# A minibinder against an octanoyltransferase

An arginine, with its long, positively charged side chain, sits in a loop at one side of the binding site on this Planctomycetota octanoyltransferase. The site also takes in a helix bearing further basic residues and a strand that pairs with the 65-residue minibinder. All structures and binding effects described here come from computation, and none has been measured.

Target: MAELIYSDRGVESYDATLALQQRLVARVLDNPAQAYLLTVEHPPVITLGRAANRLNVLAGEAELAKNGVELHSTTRGGDVTYHGPGQLVAYPILRIDRSGLGVKEYLRRLEEVIIRVLSEFGITGGRIAGLTGVWVDHRKVAAMGVAVRRWVAWHGTALNVCPDMSHFDLIVPCGISDKKVVSMCDLLHRDVTVAEVKPKLVKWMAQLLEFDSVRQVDDERL

Starting binder: MSEETQELLDSIKADFIDMAKEAGLDPDDINFSLRQITDDSGSPAYEIRAWSDDSKDDIWAVIFS

The two are predicted to dock like this:
Amino acid sequence: MAELIYSDRGVESYDATLALQQRLVARVLDNPAQAYLLTVEHPPVITLGRAANRLNVLAGEAELAKNGVELHSTTRGGDVTYHGPGQLVAYPILRIDRSGLGVKEYLRRLEEVIIRVLSEFGITGGRIAGLTGVWVDHRKVAAMGVAVRRWVAWHGTALNVCPDMSHFDLIVPCGISDKKVVSMCDLLHRDVTVAEVKPKLVKWMAQLLEFDSVRQVDDERL
Amino acid sequence: MSEETQELLDSIKADFIDMAKEAGLDPDDINFSLRQITDDSGSPAYEIRAWSDDSKDDIWAVIFS
């Protein structure tokens, strides 16, 4: 019976959650039957993945500090991205080959989780060939990036529920990139909370990553 | 590189080929690089990147070990 161990982090710093992910990766490496899911909102932060070009961070350090936005380098795949309150971040930590998946198919599963979540709110999300993420009318509503150690994945996906979308202006200027961002609040023209989206995301994560049950644990058990 | 890490690398390379085909690109025109790096925990890891000279962005990049 495959069990997904779920921890709701609430609001937690990027560094604290990254350290937790690293501990959980070590646990899954030691016991490959274990699988974890973290949900979290981060205080405002721009992260630079391994593919990141620092020039894609348009704001200088003073402007970032003025907006209360931290800057962090990390080892996830992908370029630069933003996290902040109102963005639901999900970090599954598990062996992807347990279901016979390679990295591409794993990312497609994470995309499908988001597509199913959006559908429950009447939003039709989709994919753009050759890209990761979930898109509505060529606007990215969810971003994904992962790293994999001996088939154990970490990092994951970030869904724009209702964050401050102006913070995306700190990384890639509008009109220079073909690819724009959007939130569920923008698409629905109403407020949507992370709290109402979170249970749906956890349900679809368990189902599409092929777990039989979800056991929620508190902080002290991690 | 261990056998398990080599299997993961081979799987990732096959995935890059599929991604290129889905994007309408000729797989023979895709550039690869493989670098040994240190991950966030201080452990050895690898970065594999794939890109086309005609694109402003990487097609895909994966960190693995």
């Amino acid at each position: 019976m495959a069990e997904l161990i779920y921890s709701d982090r609430g609001v937690e710093s990027y560094d604290a959650t990254l350290a937790l992910q690293q501990r959980l990766v070590a646990r899954v490496l030691d016991n490959p039957a274990q699988a974890y899911l973290l949900t979290v909102e981060h205080p405002p932060v721009i992260t630079l993945g391994r593919a990141a070009n620092r020039l894609n961070v348009l704001a200088g350090e003073a402007e970032l500090a003025k907006n209360g936005v931290e800057l962090h380098s990390t080892t996830r795949g992908g370029d630069v991205t933003y996290h902040g309150p109102g963005q639901l971040v999900a970090y599954p930590i598990l062996r992807i080959d347990r279901s016979g998946l390679g990295v591409k198919e794993y990312l497609r599963r994470l995309e499908e989780v988001i597509i199913r979540v959006l559908s429950e709110f009447g939003i039709t999300g989709g994919r753009i060939a050759g890209l990761t993420g979930v898109w509505v009318d060529h606007r990215k509503v969810a971003a994904m990036g992962v790293a994999v150690r001996r088939w154990v994945a970490w990092h994951g996906t970030a869904l724009n529920v209702c964050p401050d979308m102006s913070h995306f202006d700190l990384i890639v200027p509008c009109g220079i990139s073909d690819k724009k961002v959007v939130s569920m609040c923008d698409l629905l023209h109403r407020d949507v909370t992370v709290a109402e989206v979170k249970p749906k995301l956890v349900k679809w994560m368990a189902q599409l990553l092929e777990f039989d049950s979800v056991r929620q644990v508190d902080d002290e058990r991690l | 590189m261990s056998e398990e890490t080599q299997e993961l690398l081979d799987s990732i390379k096959a995935d890059f080929i599929d991604m290129a085909k889905e994007a309408g690109l000729d797989p023979d025109d895709i550039n690869f690089s493989l670098r040994q790096i240190t991950d966030d925990s201080g452990s050895p890891a690898y970065e594999i990147r794939a890109w086309s000279d005609d694109s402003k962005d990487d097609i895909w990049a994966v960190i693995f070990s």

Each variant is built on the working design, the best so far, and compared with it.

1. Binder glutamate 22 goes to phenylalanine, alanine 23 to isoleucine and isoleucine 63 to glutamate. Glu22 forms salt bridges with target Lys104 and Arg108, Ala23 grazes Ala129 and Gly130, and Ile63 rests against Arg50 and Ala147 while its backbone pairs with Val148. Predicted affinity comes out far behind, with no reliable bound structure. Lost charge pairing and a charge placed beside Ala147 are both possible causes.

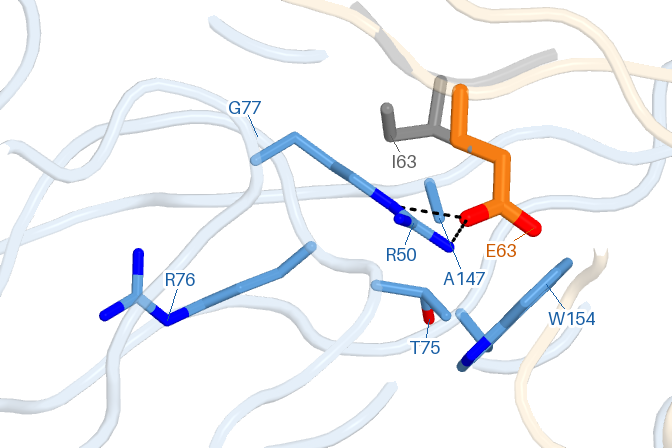
Isoleucine 63 to glutamate near target Arg50 and Ala147, with the old side chain gray, the new one orange and target residues blue. Dashes in these pictures mark polar contacts in a single prediction; the text counts only contacts that most of the models share.

2. Binder serine 43, hydrogen-bonded to target Arg149, goes to glutamate. In the prediction, complex formation seems essentially unaffected, and the starting design stays. Glu43 lies against Arg149 without forming a salt bridge, perhaps trading one modest contact for another.

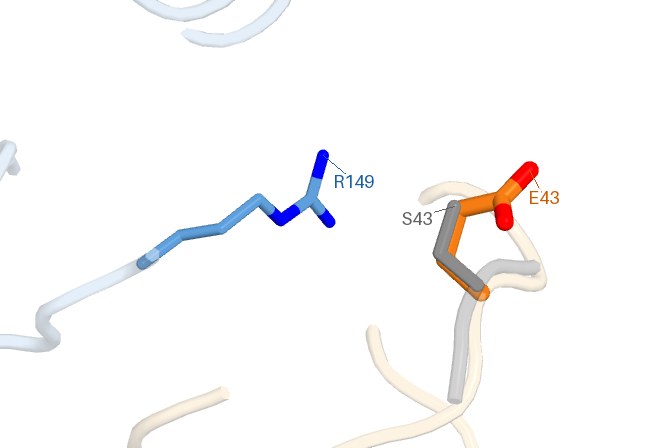
Serine 43 to glutamate, with target Arg149.

3. Binder aspartate 40 goes to glutamate, tryptophan 60 to aspartate and phenylalanine 64 to valine. Asp40, in a loop, hydrogen-bonds to target Thr74 and Thr75, Trp60 covers Val103, Lys104 and Leu107, and Phe64 brushes Val148. The model says the interface weakens, and it cannot place the binder reliably. Removing aromatic surface or lengthening the acid could each be responsible.

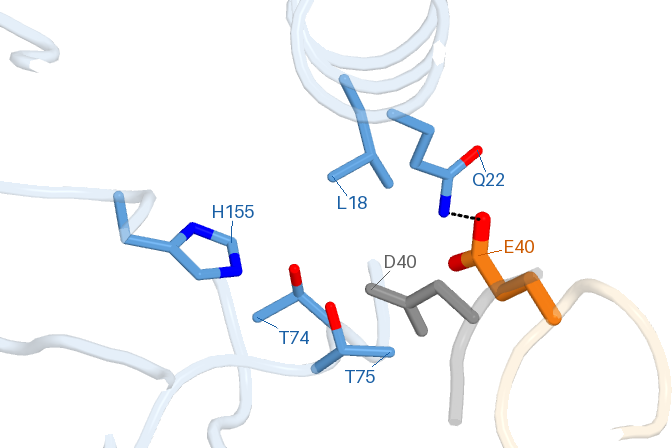
Aspartate 40 to glutamate, with target Leu18, Gln22, Thr74, Thr75 and His155.

4. In the binder's helix, aspartate 15 goes to glycine and glutamate 22 to glutamine. Asp15 hydrogen-bonds to the backbone of target Val103 and Lys104, and Glu22 pairs with Lys104 and Arg108. The binder is predicted to bind far less tightly, and its placement is uncertain. Both mutations remove an acid facing a basic patch, and glycine may also loosen the helix.

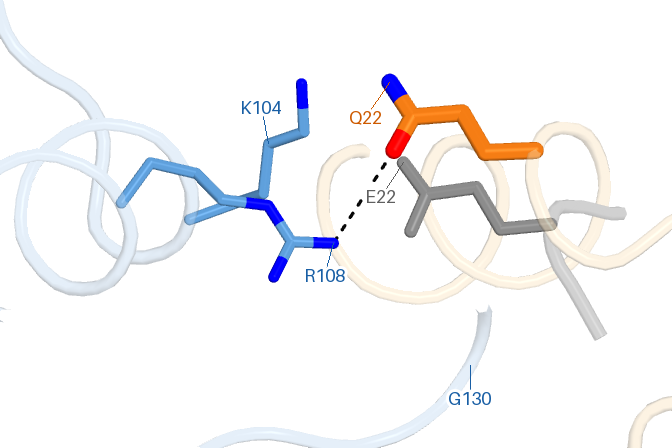
Glutamate 22 to glutamine, with target Lys104, Arg108 and Gly130.

5. Binder serine 41, a loop residue skimming target Gln22 and Arg149, goes to glycine, and isoleucine 63, against Arg50 and Ala147, goes to proline. Computed affinity comes out about even, so neither is kept. The Gly41 backbone hydrogen-bonds to Gln22, and Pro63 adds contact with Thr75 and Arg76. Binder Asp40 gains hydrogen bonds while Ile37 leaves target Arg50, so gains and losses may cancel.

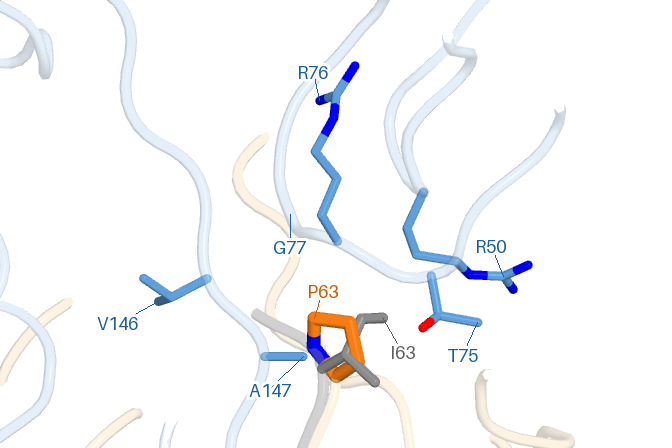
Isoleucine 63 to proline, with target Arg50, Thr75, Arg76 and Ala147.

6. Binder glutamate 47 goes to leucine, isoleucine 63 to proline and serine 65 to glycine. Glu47 lies at the fringe of target Arg50 and Ala51, Ile63 meets Arg50 and Ala147, and the Ser65 backbone pairs with Val148 and Arg150. The mutations seem to favor complex formation in the model, and all three enter the working design. Leu47 settles against Arg50, Pro63 reaches Thr75 through Gly77, and Gly65 preserves the pairing. Binder Asp40 gains hydrogen bonds to target Trp154 and His155, and binder Arg35 no longer crowds the like charge of Arg50. A closer fit to the target's loops is plausible, though no single mutation can be credited.

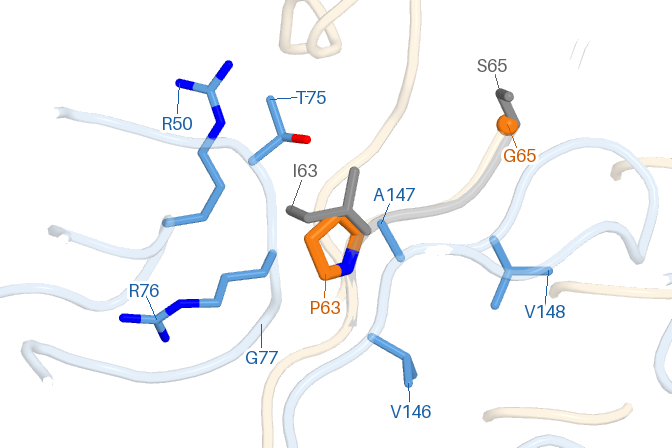
Isoleucine 63 to proline and serine 65 to glycine, with target Arg50, Thr75 to Gly77 and Val146 to Val148.

7. Binder leucine 8, in the helix against target Val148 and Trp151, goes to phenylalanine. Threonine 38, whose backbone hydrogen-bonds to Arg50, goes to aspartate. The model says the interface weakens sharply, leaving no dependable pose. The ring may be too bulky, or aspartate may suit the binder's strand poorly.

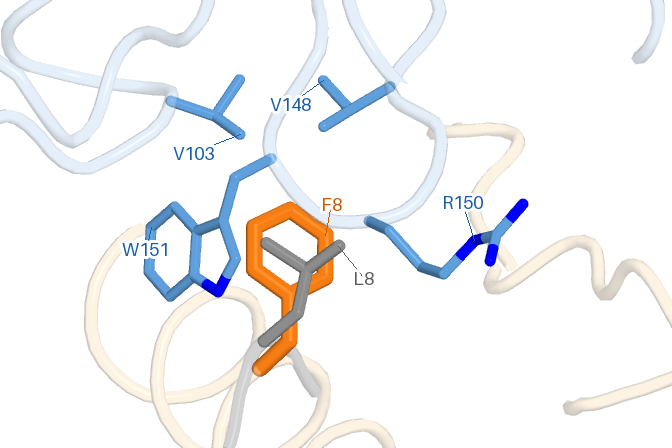
Leucine 8 to phenylalanine, with target Val103, Val148, Arg150 and Trp151.

8. Binder leucine 8, beside target Val148 and Trp151, goes to isoleucine, and proline 63, nestled among Arg50, Thr75 to Gly77 and Ala147, goes to serine. The binder is expected to bind about as tightly, and the working design stands. Ile8 touches Arg150 and Trp151, while binder Glu4 loses its salt bridge to target Arg95. Ser63 hydrogen-bonds to the Thr75 backbone and stays paired with Val148, suggesting that a small polar residue can replace ring contact here.

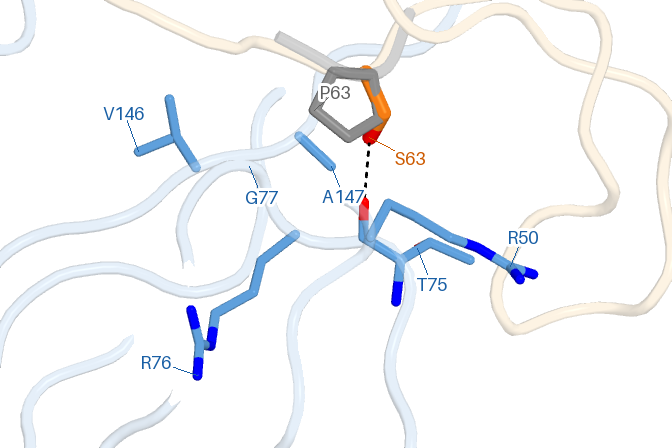
Proline 63 to serine, with target Arg50, Thr75, Arg76 and Ala147.

9. Binder threonine 38 goes to valine, aspartate 39 to histidine and phenylalanine 64 to methionine. These strand residues supply, respectively, a backbone hydrogen bond to target Arg50, a salt bridge to Arg149 and contact with Val148. Predicted affinity falls far behind, and no trustworthy complex emerges. The lost salt bridge is one candidate among the three changes.

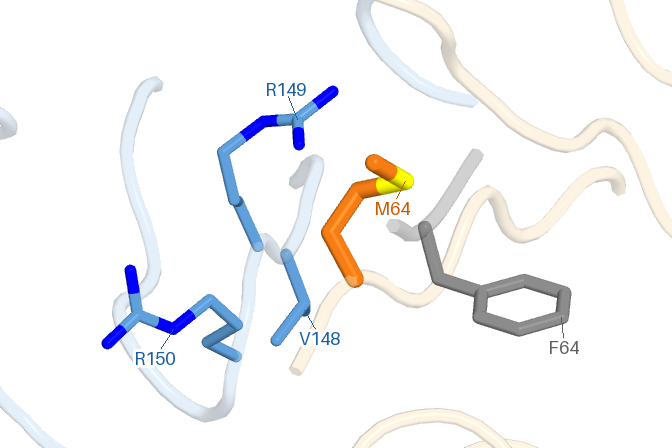
Phenylalanine 64 to methionine, superposed on the earlier pose, with target Val148, Arg149 and Arg150.

10. Binder glutamate 22, paired with target Lys104 and Arg108, goes to lysine, and alanine 23, just reaching Ala129 and Gly130, goes to valine. The pair seems to strongly disfavor complex formation in the prediction, which settles on no firm pose. Charge reversal probably turns attraction into repulsion, although valine may contribute.

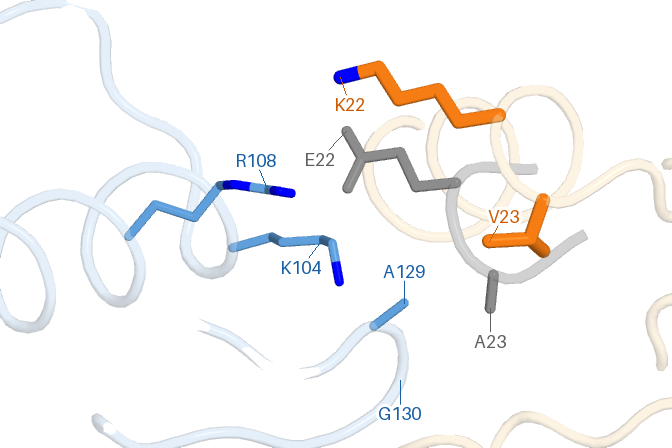
Glutamate 22 to lysine and alanine 23 to valine, with target Lys104, Arg108, Ala129 and Gly130.

11. Binder glutamate 22, the partner of target Lys104 and Arg108, goes to tyrosine alone. The model says the interface is much weaker and leaves the binding mode unresolved. One mutation at this position thus suffices. Since the phenylalanine, glutamine and lysine variants also lose, the negative charge is probably what matters.

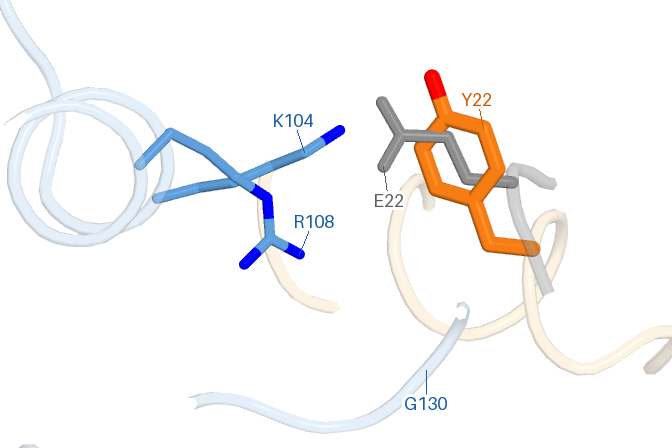
Glutamate 22 to tyrosine, with target Lys104, Arg108 and Gly130.

12. Binder phenylalanine 64, lying against target Val148, goes to histidine. Binding is predicted to be far less tight, with no credible placement. The valine and methionine variants also lose, though with other mutations present. A large nonpolar ring may support this strand, since the modest target contact hardly explains the drop.

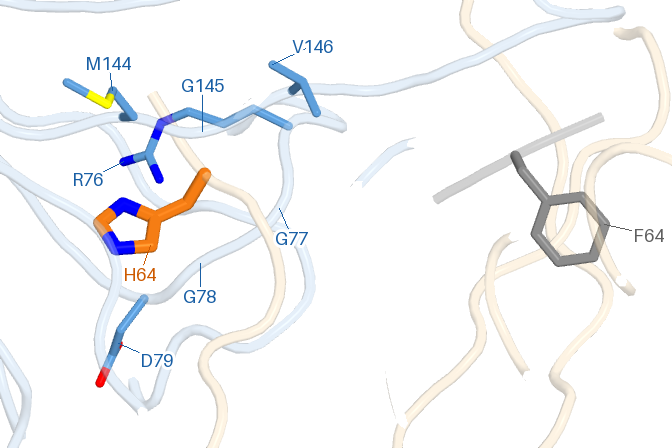
Phenylalanine 64 to histidine, superposed on the earlier pose, with target Arg76 to Asp79 and Met144 to Val146.

13. Binder methionine 19, against target Lys104, goes to aspartate, and alanine 23, at the edge of Ala129 and Gly130, goes to histidine. Computed affinity comes out far behind, and the pose is in doubt. An extra acid near the lysine is evidently no guarantee of gain. Lost nonpolar contact or crowding at position 23 could be the cause.

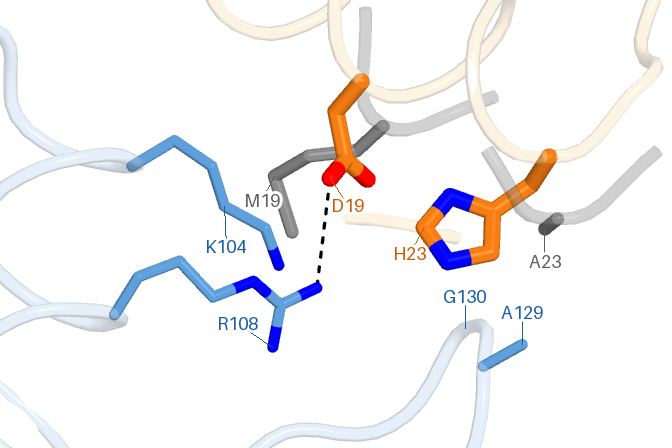
Methionine 19 to aspartate and alanine 23 to histidine, with target Lys104, Arg108, Ala129 and Gly130.

14. Binder aspartate 15, hydrogen-bonded to the backbone of target Val103 and Lys104, goes to asparagine, and leucine 47, against Arg50, goes to tyrosine. Modelled complex formation seems strongly disfavored, without a convincing pose. Backbone amides at the start of a helix generally prefer a charged acceptor, which would fit the glycine variant too, but the tyrosine's bulk may share the blame.

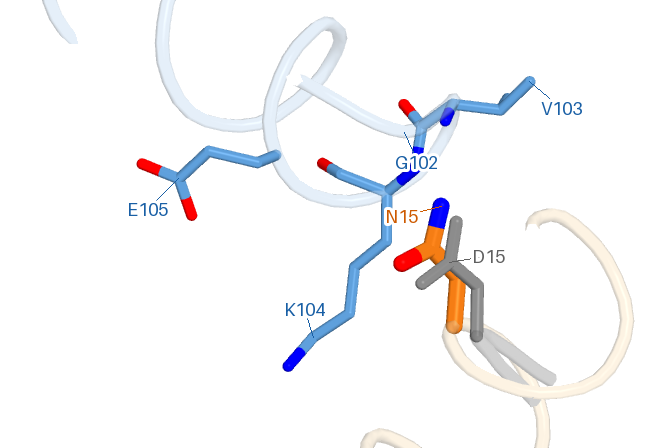
Aspartate 15 to asparagine, superposed on the earlier pose, with target Gly102 to Glu105.

15. Binder serine 43, now only glancing off target Arg149, goes to glutamate. The model says the interface strengthens, and the mutation is carried forward. Glu43 lies along Arg149, the binder's Ser41 backbone gains a hydrogen bond to target Gln22, and binder Phe64 loses its contact with Val148. The same mutation is neutral in variant 2; here, perhaps, it helps because serine has no hydrogen bond to give up.

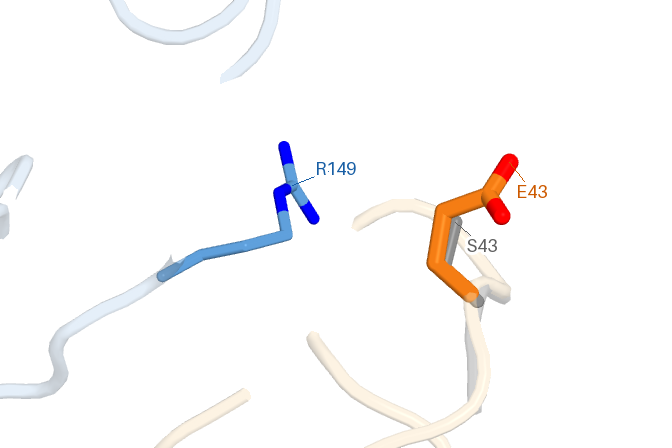
Serine 43 to glutamate, with target Arg149.

16. Binder leucine 25, a loop residue with no lasting target contact, goes to tyrosine, and serine 41, which touches target Gln22 and hydrogen-bonds to it through the backbone, goes to glycine. The binder is predicted to bind more tightly, and both are kept. Tyr25 also makes no lasting contact, Gly41 retains the hydrogen bond, and binder Asp40 now leans on target Trp154. Glycine may ease the loop into place, but it brings no net gain in variant 5, and the contacts explain little.

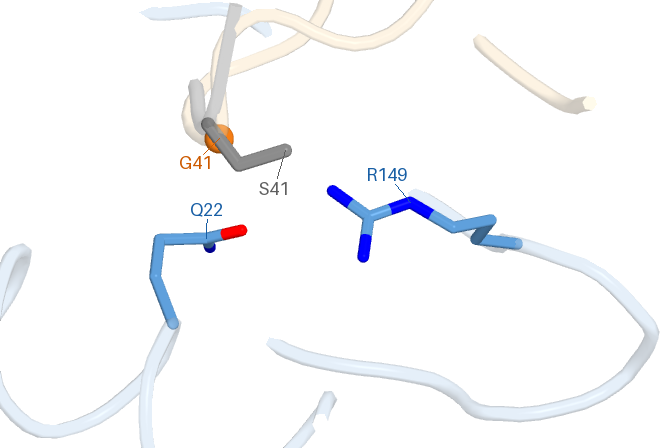
Serine 41 to glycine, with target Gln22 and Arg149.

17. Binder arginine 35, on the margin of target Arg50, goes to glutamate, and alanine 61, in faint contact with Ala51, Gly77 and Gly78, goes to asparagine. Predicted affinity comes out ahead, and both join the working design. Glu35 forms a salt bridge with Arg50, Asn61 hydrogen-bonds to the Gly78 backbone, and binder Val62 meets target Val146. The new polar pairings probably outweigh the loss of binder Thr38's backbone bond to Arg50.

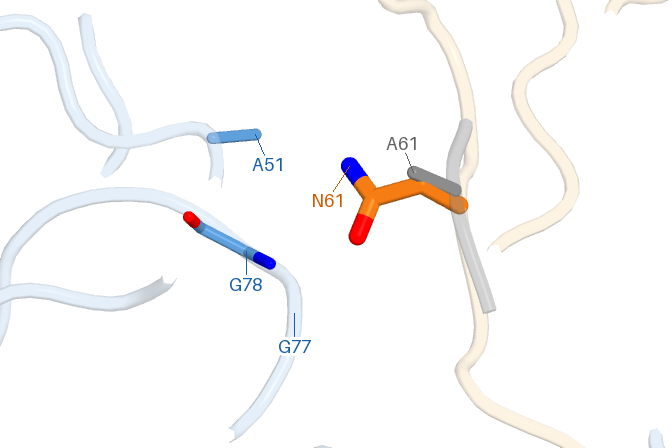
Alanine 61 to asparagine, with target Ala51, Gly77 and Gly78.

Variant 17 is the best design overall, combining the mutations of variants 6, 15, 16 and 17. Its interface is modelled with confidence, and its predicted binding is far better than that of the start.

Final binder: MSEETQELLDSIKADFIDMAKEAGYDPDDINFSLEQITDDGGEPAYLIRAWSDDSKDDIWNVPFG

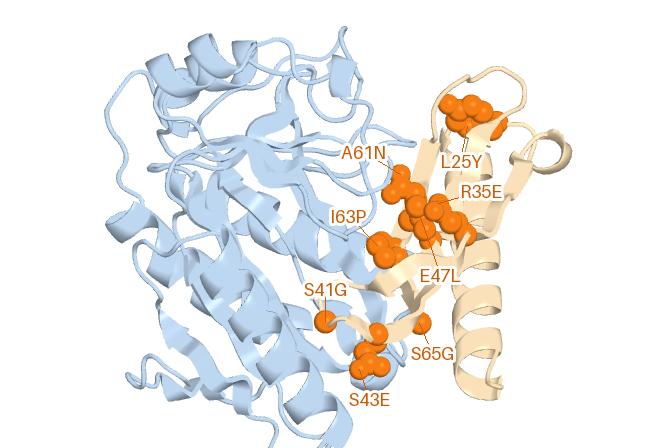
The final complex, with the target pale blue, the binder pale orange and side chains that differ from the start as orange spheres.

The predictions favor acids facing this target's basic residues. The clearest case is binder Glu22 at target Lys104, supported by Glu35 at Arg50, Asp39 and Glu43 at Arg149, and Glu4 at Arg95. Short acids also serve as hydrogen-bond acceptors: binder Asp15 at the backbone of target Val103 and Lys104, and Asp40 among Thr74, Thr75, Trp154 and His155.

The favored designs pair the backbone of binder positions 63 and 65 with target Val148 and Arg150, with a compact residue such as proline at 63. They keep an aliphatic side chain at binder position 8 against target Trp151, along with binder Met19, Trp60 and Phe64, and the best adds Asn61 toward target Gly78. The predictions argue most directly against removing the charge at binder position 22 or putting histidine at 64. Neutralizing Asp15 or Asp39, enlarging Ala23 and placing an aromatic ring at 8 or 47 also look unfavorable, though each is seen only alongside other mutations.